# Fitting a nanobody to the strands and loops of a DUF5659 protein

The surface this nanobody covers is a patch of strands and connecting loops on a DUF5659 domain-containing protein from Thermotogales. Positive charges lie toward one side, negative charges toward the other, and hydrophobic side chains between them.

Target sequence: MREMSDFEKLSSMLIQYAAMLNTKIWICEKIGRRLSCIARAGDERYTESFIVYEDEKYLMFAEREIDEDEYVLIREIIERVKEMREPSESSDLKE

Starting nanobody: QVQLQESGGGLVQAGGSLRLSCAASGSKNLSSTMGWYRQAPGKQRELVAHSTRFGIIDYADSVKGRFTISRDNAKNTVYLQMNSLKPEDTAVYYCNAEVWSVGADMEDYWGQGTQVTVSS

Predicted starting complex, target first:
């Protein structure tokens, strides 16, 4: 049986949060000077977007600004992204 | 187009403090990371501190505990509070803004620089 890709797993998670926030959401990883989107709850085409989260590795976009009381959901999303994409995903803790 | 205006540099004695400011104009919702670099004569430009709009901050080891970066996102302004200054902090300090967008390379924007001179 084929396993879901990382993109499919992350996007499946993200769709649930997008429904709760009533907005489309995209999550991208910074690679060099470019963005590579790693999860999507919405159309493939990015048009008008607001940056709703950023750190050294990731950017998250939404169709609208997020209210202050909604940021708990943004934090949950990014925590789950980091859990699924941690450098030690191989489960080997060498060093 | 993003333009950066720095202020707050000057001459100060060792142990003293200065506060730098950098205001961005023409910035858009996509201008996300701002910070400070410095360059002493004969040396390469080095990171001092940078901050995202969401408070993710990184400092050079040489300034940790002495310098504090902060931002006012409503004004697109970043500040650097420099305490316990040492002669080795003497440099031109440059403001930087990173602008990320989908489908294009990230662009760096730089201010003109402000001189900080720390005397013994």

All structures and binding effects here come from prediction, with no laboratory measurement behind them. Numbering runs sequentially along each chain rather than following an antibody scheme. The binder's three recognition loops are CDR1, CDR2 and CDR3, and each trial mutates the current lead, initially the starting nanobody.

## The three loops and their partners

Trial 1 is K28I, and its predicted affinity comes out behind the current lead's. Neither side chain holds a steady target contact from this CDR1 position. Elsewhere, binder Arg53 gains a salt bridge to target Glu65, while binder Thr52 loses its hydrogen bond to the target Glu54 backbone. Any effect seems indirect.

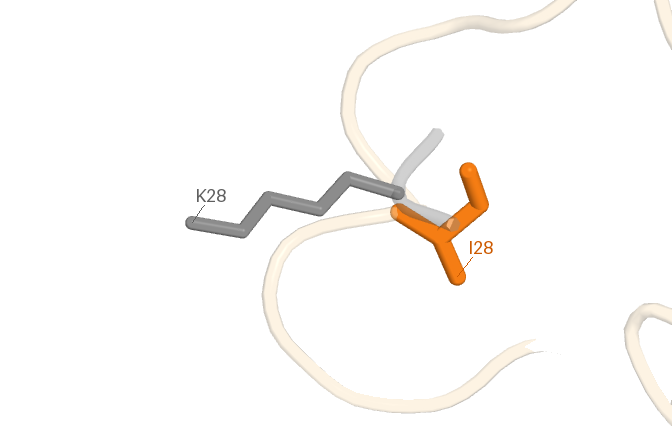
K28I has no target residue near enough to draw; close-ups show old side chains in gray, new ones in orange and target residues in blue. Dashes in these pictures mark polar contacts in a single prediction; the description keeps to bonds found in a majority of the models.

In trial 2, the binder with F54S/V102G is expected to bind far less avidly than the lead. Binder Phe54 lies against target Ile51 through Glu54 and Tyr71, and binder Val102 against target Tyr46 and Phe61. Shrinking both leaves no reliable pose, and neither mutation can be blamed separately.

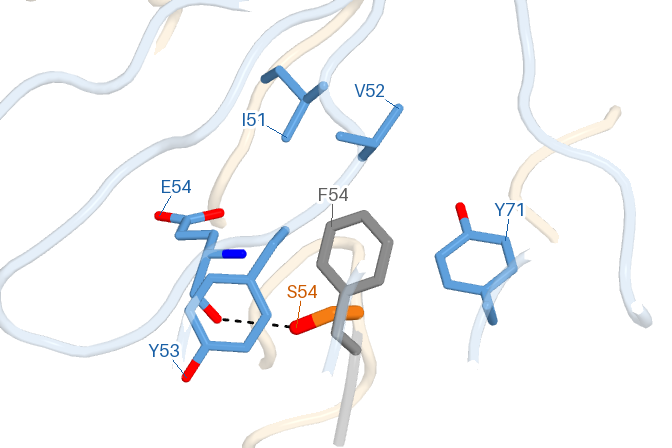
F54S with target Ile51 through Glu54 and Tyr71.

For trial 3, D105Y, one would expect much weaker binding than the lead's. Binder Asp105 rests against target Arg33 and forms a salt bridge with Arg34. The variant cannot be placed confidently, plausibly because neutral, bulky tyrosine gives up that charge pairing.

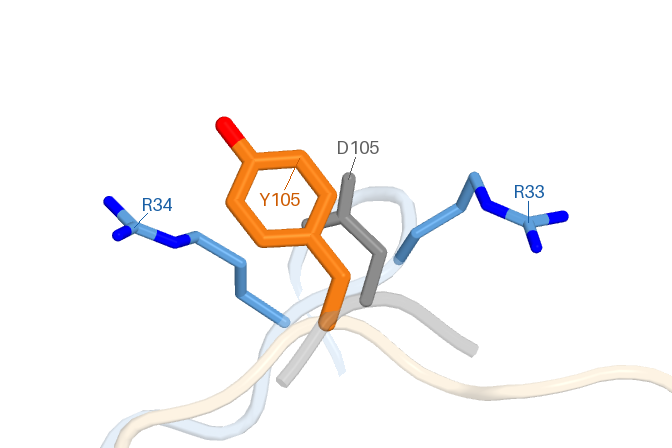
D105Y with target Arg33 and Arg34.

After S101D/V102G, in trial 4, the binder is modelled to hold on more loosely than the lead. Binder Ser101 only grazes target Leu35, whereas Val102 supplies hydrophobic contact that glycine cannot. The variant's pose is uncertain, but both trials containing V102G have now fared poorly.

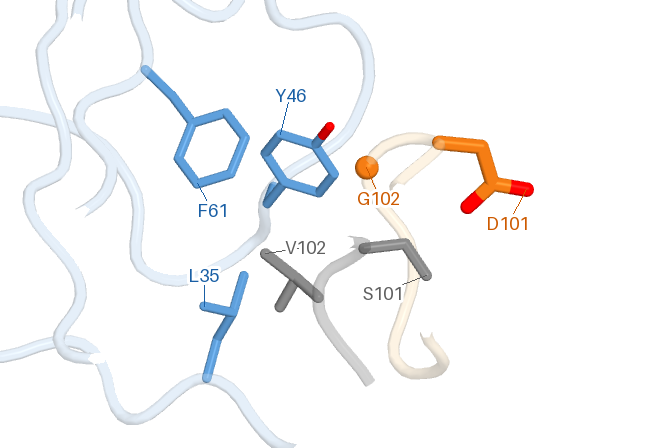
S101D/V102G laid onto the earlier pose, with target Leu35, Tyr46 and Phe61.

Trial 5 assesses W100L, which is predicted to underperform the lead badly. Binder Trp100 spreads its rings across target Lys30, Arg33, Arg34, Leu35 and Leu59. Leucine yields no dependable pose, suggesting that hydrophobicity without the broad, flat surface is insufficient.

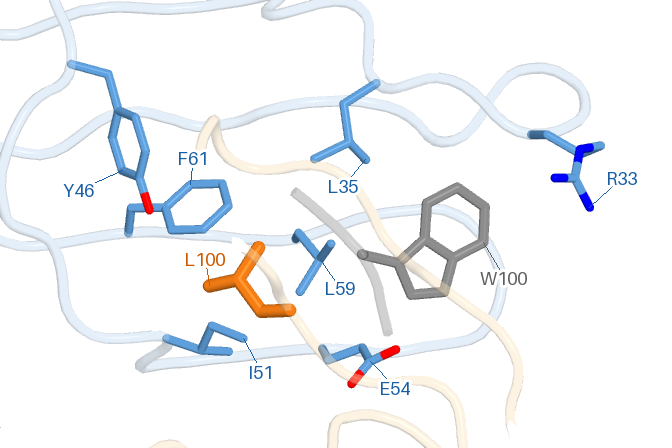
W100L laid onto the earlier pose, with target residues including Arg33, Leu35 and Leu59.

## CDR1 and CDR2 around target Ile51 and Glu54

In trial 6, the computed affinity of F54S/I56G falls below the lead's. Binder Ser54 trades the ring's packing for a hydrogen bond to the target Glu54 backbone, while binder Thr52 loses its own bond there. Gly56 gives up isoleucine's contact with target Asp55. Either mutation could be responsible.

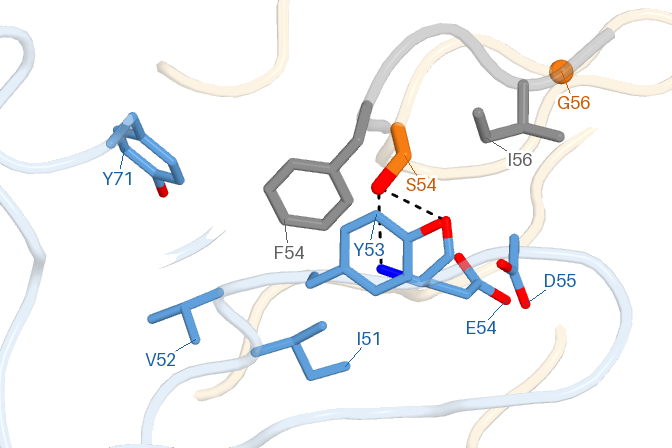
F54S/I56G with target Ile51 through Asp55 and Tyr71.

The S32G/R53K binder of trial 7 is expected to bind more avidly than the lead, and replaces it. Binder Ser32 packs against target Ile51 and Glu54 and hydrogen-bonds to the latter; glycine merely brushes them. Binder Lys53 loses arginine's faint touch on Ile51. These dwindling contacts do not explain the gain.

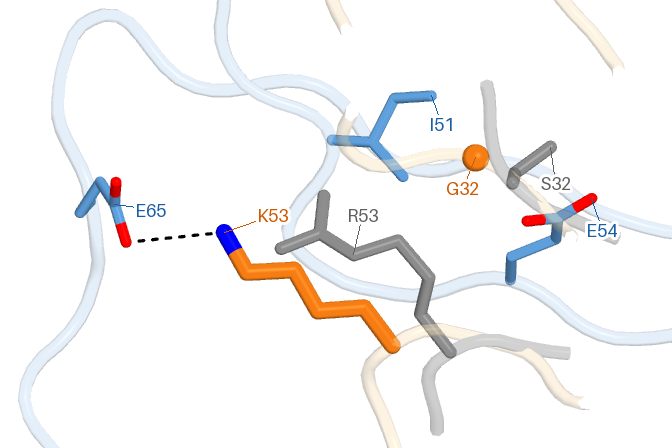
S32G/R53K with target Ile51, Glu54 and Glu65.

## CDR3 near the target's arginines and hydrophobic patch

One would expect E107D, trial 8, to bind more weakly than the new lead. Binder Glu107 just reaches target Arg33, and aspartate, with the same charge but one carbon fewer, makes no steady contact. Reach may matter, though the evidence is thin.

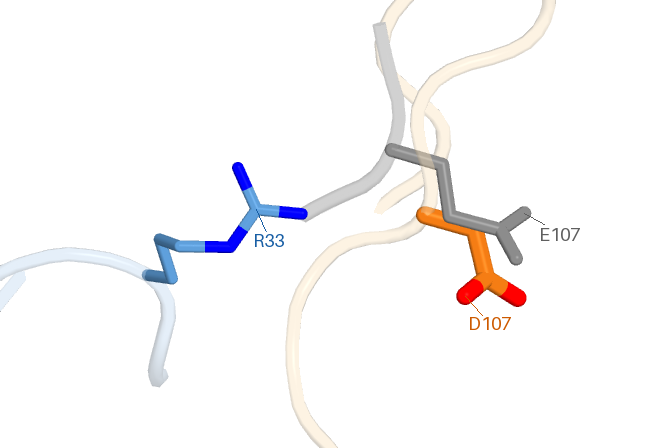
E107D with target Arg33.

After V102G/E107Q, in trial 9, the predicted hold is far looser than the lead's. Binder Val102, which now rests on target Cys37 and Tyr46, gives way to a glycine whose backbone hydrogen-bonds to target Trp26. Binder Gln107 still grazes target Arg33 but is uncharged. Lost packing and lost charge may both contribute.

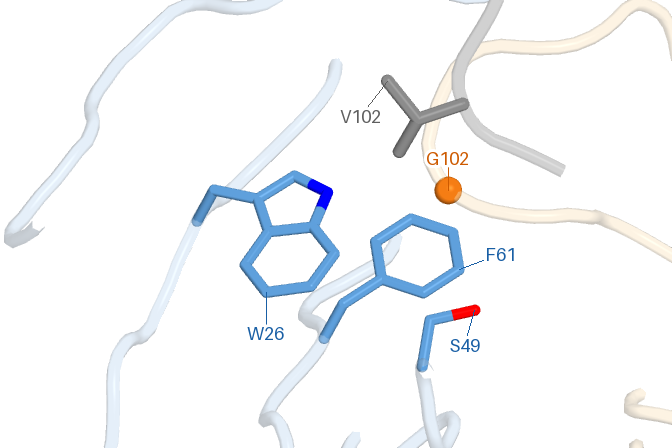
V102G, with the old binder laid onto the new pose, beside target Trp26, Ser49 and Phe61.

Trial 10 assesses V102Q/G103K, which underperforms the lead in prediction. Polar binder Gln102 only skims target Tyr46 and Ser49, replacing valine's closer packing. Binder Lys103 loses the backbone hydrogen bond that glycine makes to target Arg34. The two costs cannot be separated.

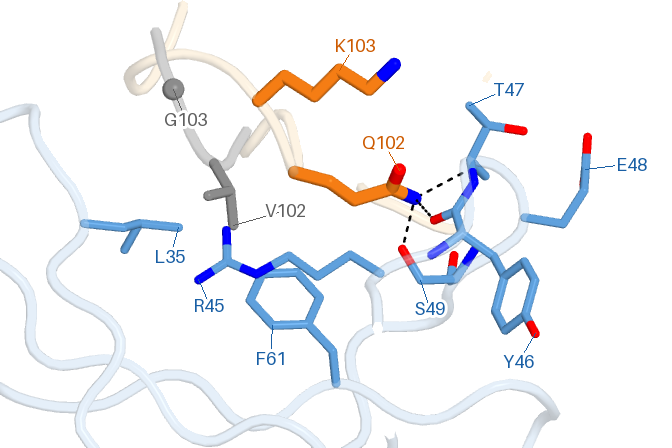
V102Q/G103K with target Leu35, Arg45 through Ser49, and Phe61.

## Across the strands, from target Leu35 to Tyr71

In trial 11, the predicted affinity of G32N/S101A trails the lead's. Binder Asn32 packs against target Ile51, which glycine only brushes, and binder Ala101 grazes target Leu35 as serine does. Binder Val102 also gains contact with target Phe61, so the contacts leave the decline unexplained.

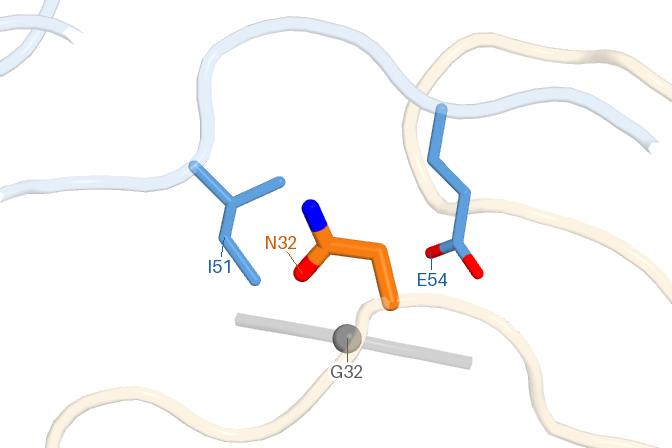
G32N with target Ile51 and Glu54.

With N29I/W100K, trial 12, the binder is expected to bind far less avidly than the lead. Isoleucine cannot reproduce binder Asn29's hydrogen bond to the target Ser49 backbone, and lysine replaces Trp100's rings with a positive charge near target Lys30 and Arg33. No credible pose emerges. Given trial 5, losing tryptophan could alone suffice.

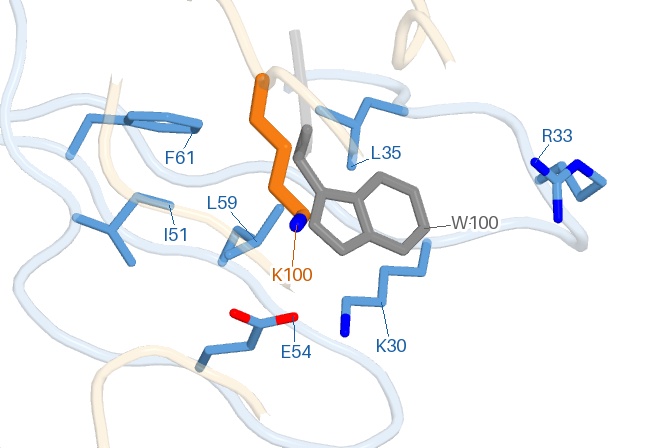
W100K with target residues including Lys30, Arg33, Leu35 and Leu59.

For F54R/D105Y, trial 13, one would expect weaker binding than the lead's. Binder Arg54 forms a salt bridge with target Glu68 and keeps Tyr71, but loses phenylalanine's packing on Ile51 through Tyr53. Binder Tyr105 lies against target Arg33 and Arg34 without aspartate's salt bridge, and binder Asp108 loses its bridge to Arg33. As in trial 3, charge pairing may be what is missed.

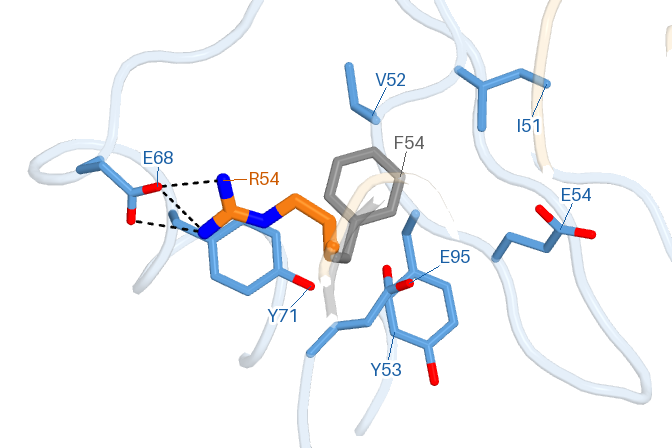
F54R with target Ile51 through Glu54, Glu68, Tyr71 and Glu95.

After S31I, in trial 14, the binder is modelled to hold on more tightly than the lead, and the mutation is carried forward. Like serine, binder Ile31 hardly touches target Ile51, but its neighbors gain contacts. Binder Asn29 packs on target Phe50 and forms a backbone-to-backbone hydrogen bond with Ile51, while binder Leu30 meets target Ser49. Isoleucine's branched side chain may favor a loop shape that fits this strand.

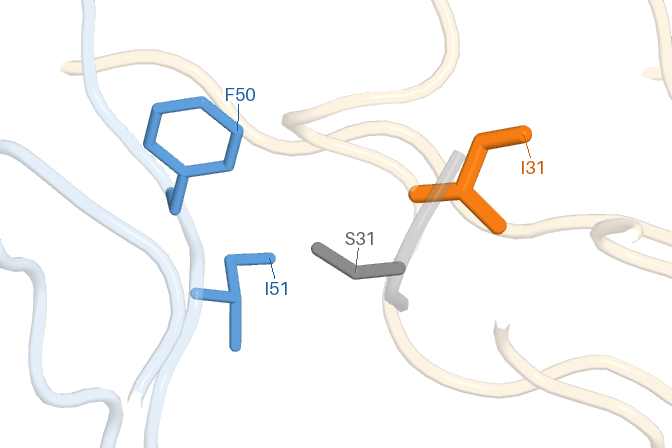
S31I with target Phe50 and Ile51.

Trial 15 assesses T33S/F54L, predicted to underperform this lead. Binder Ser33 preserves both of threonine's hydrogen bonds to target Glu54. Binder Leu54 retains target Tyr53 and Tyr71 but loses Ile51, Val52 and Glu54. That reduced packing is a possible cause, although threonine's methyl group could also matter.

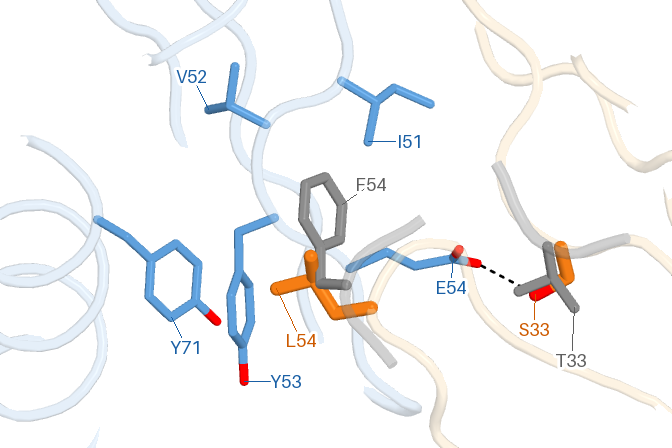
T33S/F54L with target Ile51 through Glu54 and Tyr71.

In trial 16, the computed affinity of G103Q comes out about even with the lead's, and the mutation is not kept. Binder Gly103 by now only brushes target Arg34, and glutamine makes no steady contact, so little appears to be at stake.

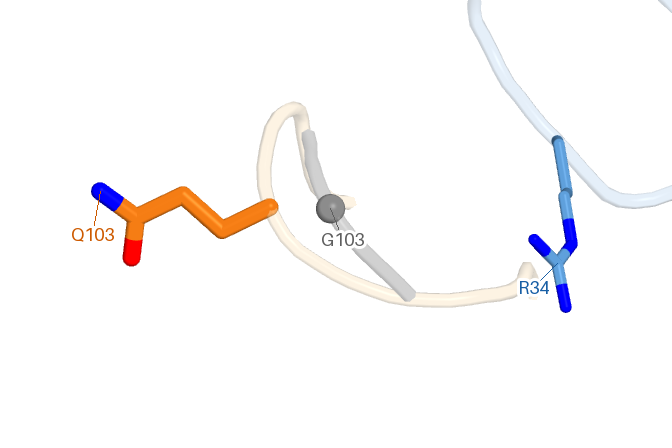
G103Q with target Arg34.

The F54P/V102L binder of trial 17 is expected to bind less avidly than the lead. Binder Pro54 keeps only target Tyr53 and Tyr71 from phenylalanine's contacts, and may constrain the loop. Binder Leu102 exchanges target Cys37 for Leu35 and Phe61 while retaining Tyr46. Leucine's own effect remains unresolved.

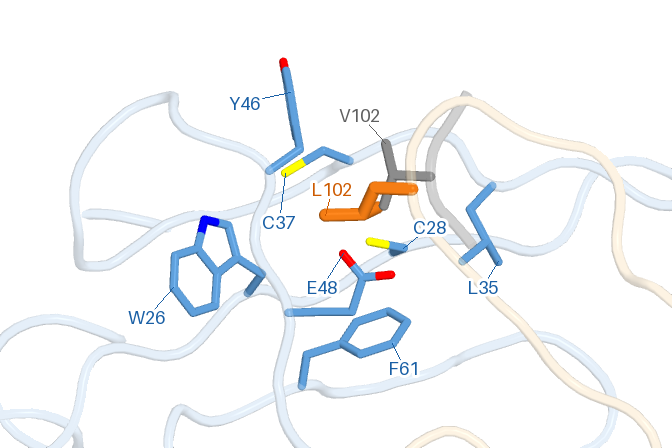
V102L with target residues including Leu35, Cys37, Tyr46 and Phe61.

One would expect F54S/S101D, trial 18, to bind more tightly than the lead, and both mutations are kept. Binder Ser54 retains only target Tyr53 as a packing partner but hydrogen-bonds to the Glu54 backbone, as binder Thr52 now does again. Binder Asp101, like serine, just grazes target Leu35. The hydrogen bonds may compensate for the ring, though neither mutation is isolated. Both appeared in earlier, unfavorable pairs, so partners or the intervening mutations seem to matter.

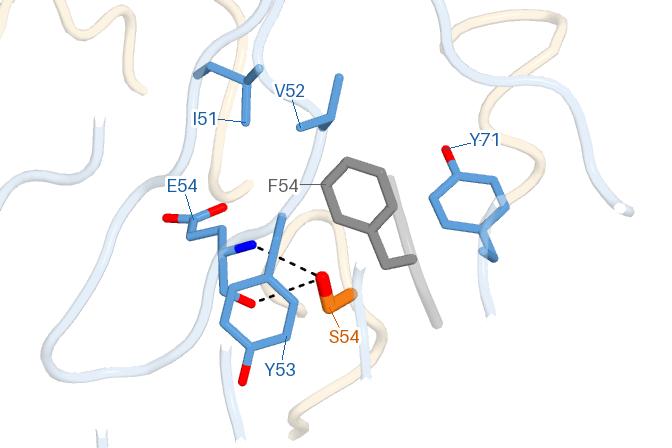
F54S with target Ile51 through Glu54 and Tyr71.

After V102G, in trial 19, the predicted hold is looser than the lead's. Binder Val102 lightly touches target Trp26, Cys28, Leu35 and Phe61, whereas glycine makes no steady contact. This single mutation suggests that valine helps through light packing or by steadying the loop, consistent with every earlier V102G trial.

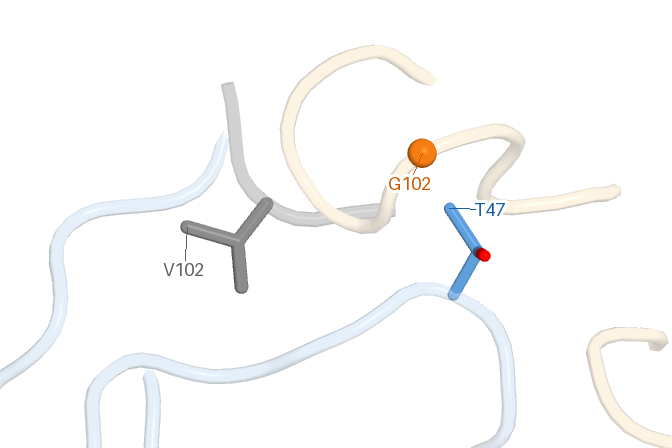
V102G, with the old binder laid onto the new pose, beside target Thr47.

## The whole interface

The best design is the lead from trial 18, carrying S31I/S32G/R53K/F54S/S101D. It is predicted to bind far better than the starting nanobody, with a confidently modelled interface.

Final nanobody: QVQLQESGGGLVQAGGSLRLSCAASGSKNLIGTMGWYRQAPGKQRELVAHSTKSGIIDYADSVKGRFTISRDNAKNTVYLQMNSLKPEDTAVYYCNAEVWDVGADMEDYWGQGTQVTVSS

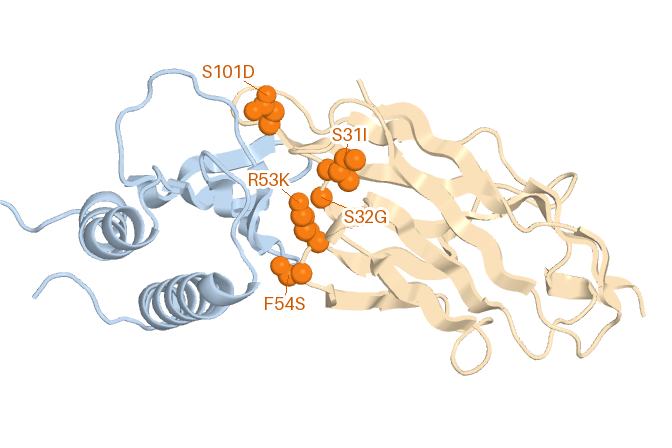
The final complex, with the target pale blue, the binder pale orange and side chains that differ from the start as orange spheres.

On the target's positive side, the predictions favor a broad aromatic at binder position 100, covering target Lys30, Arg33, Leu35 and Leu59. They also favor an acidic residue at binder 105, pairing with target Arg33 and Arg34, while binder Met106 hydrogen-bonds to Arg33 through its backbone. Valine suits binder 102, beside the hydrophobic patch.

Along target Ser49 through Asp55, the favored design relies on hydrogen bonds, many to the backbone. Binder Asn29 engages target Ser49 and Ile51, apparently helped by Ile31, and binder Thr33, Thr52, Lys53 and Ser54 converge on target Glu54. Binder Leu30 and Ile56 add packing at either end. A small hydroxyl-bearing residue can serve at binder 54, at least alongside Asp101 in this design.

The predictions argue against replacing binder Trp100 with leucine or lysine, putting tyrosine at 105, reducing Val102 to glycine, or shortening Glu107. Even the peripheral Lys28 is better retained than changed to isoleucine.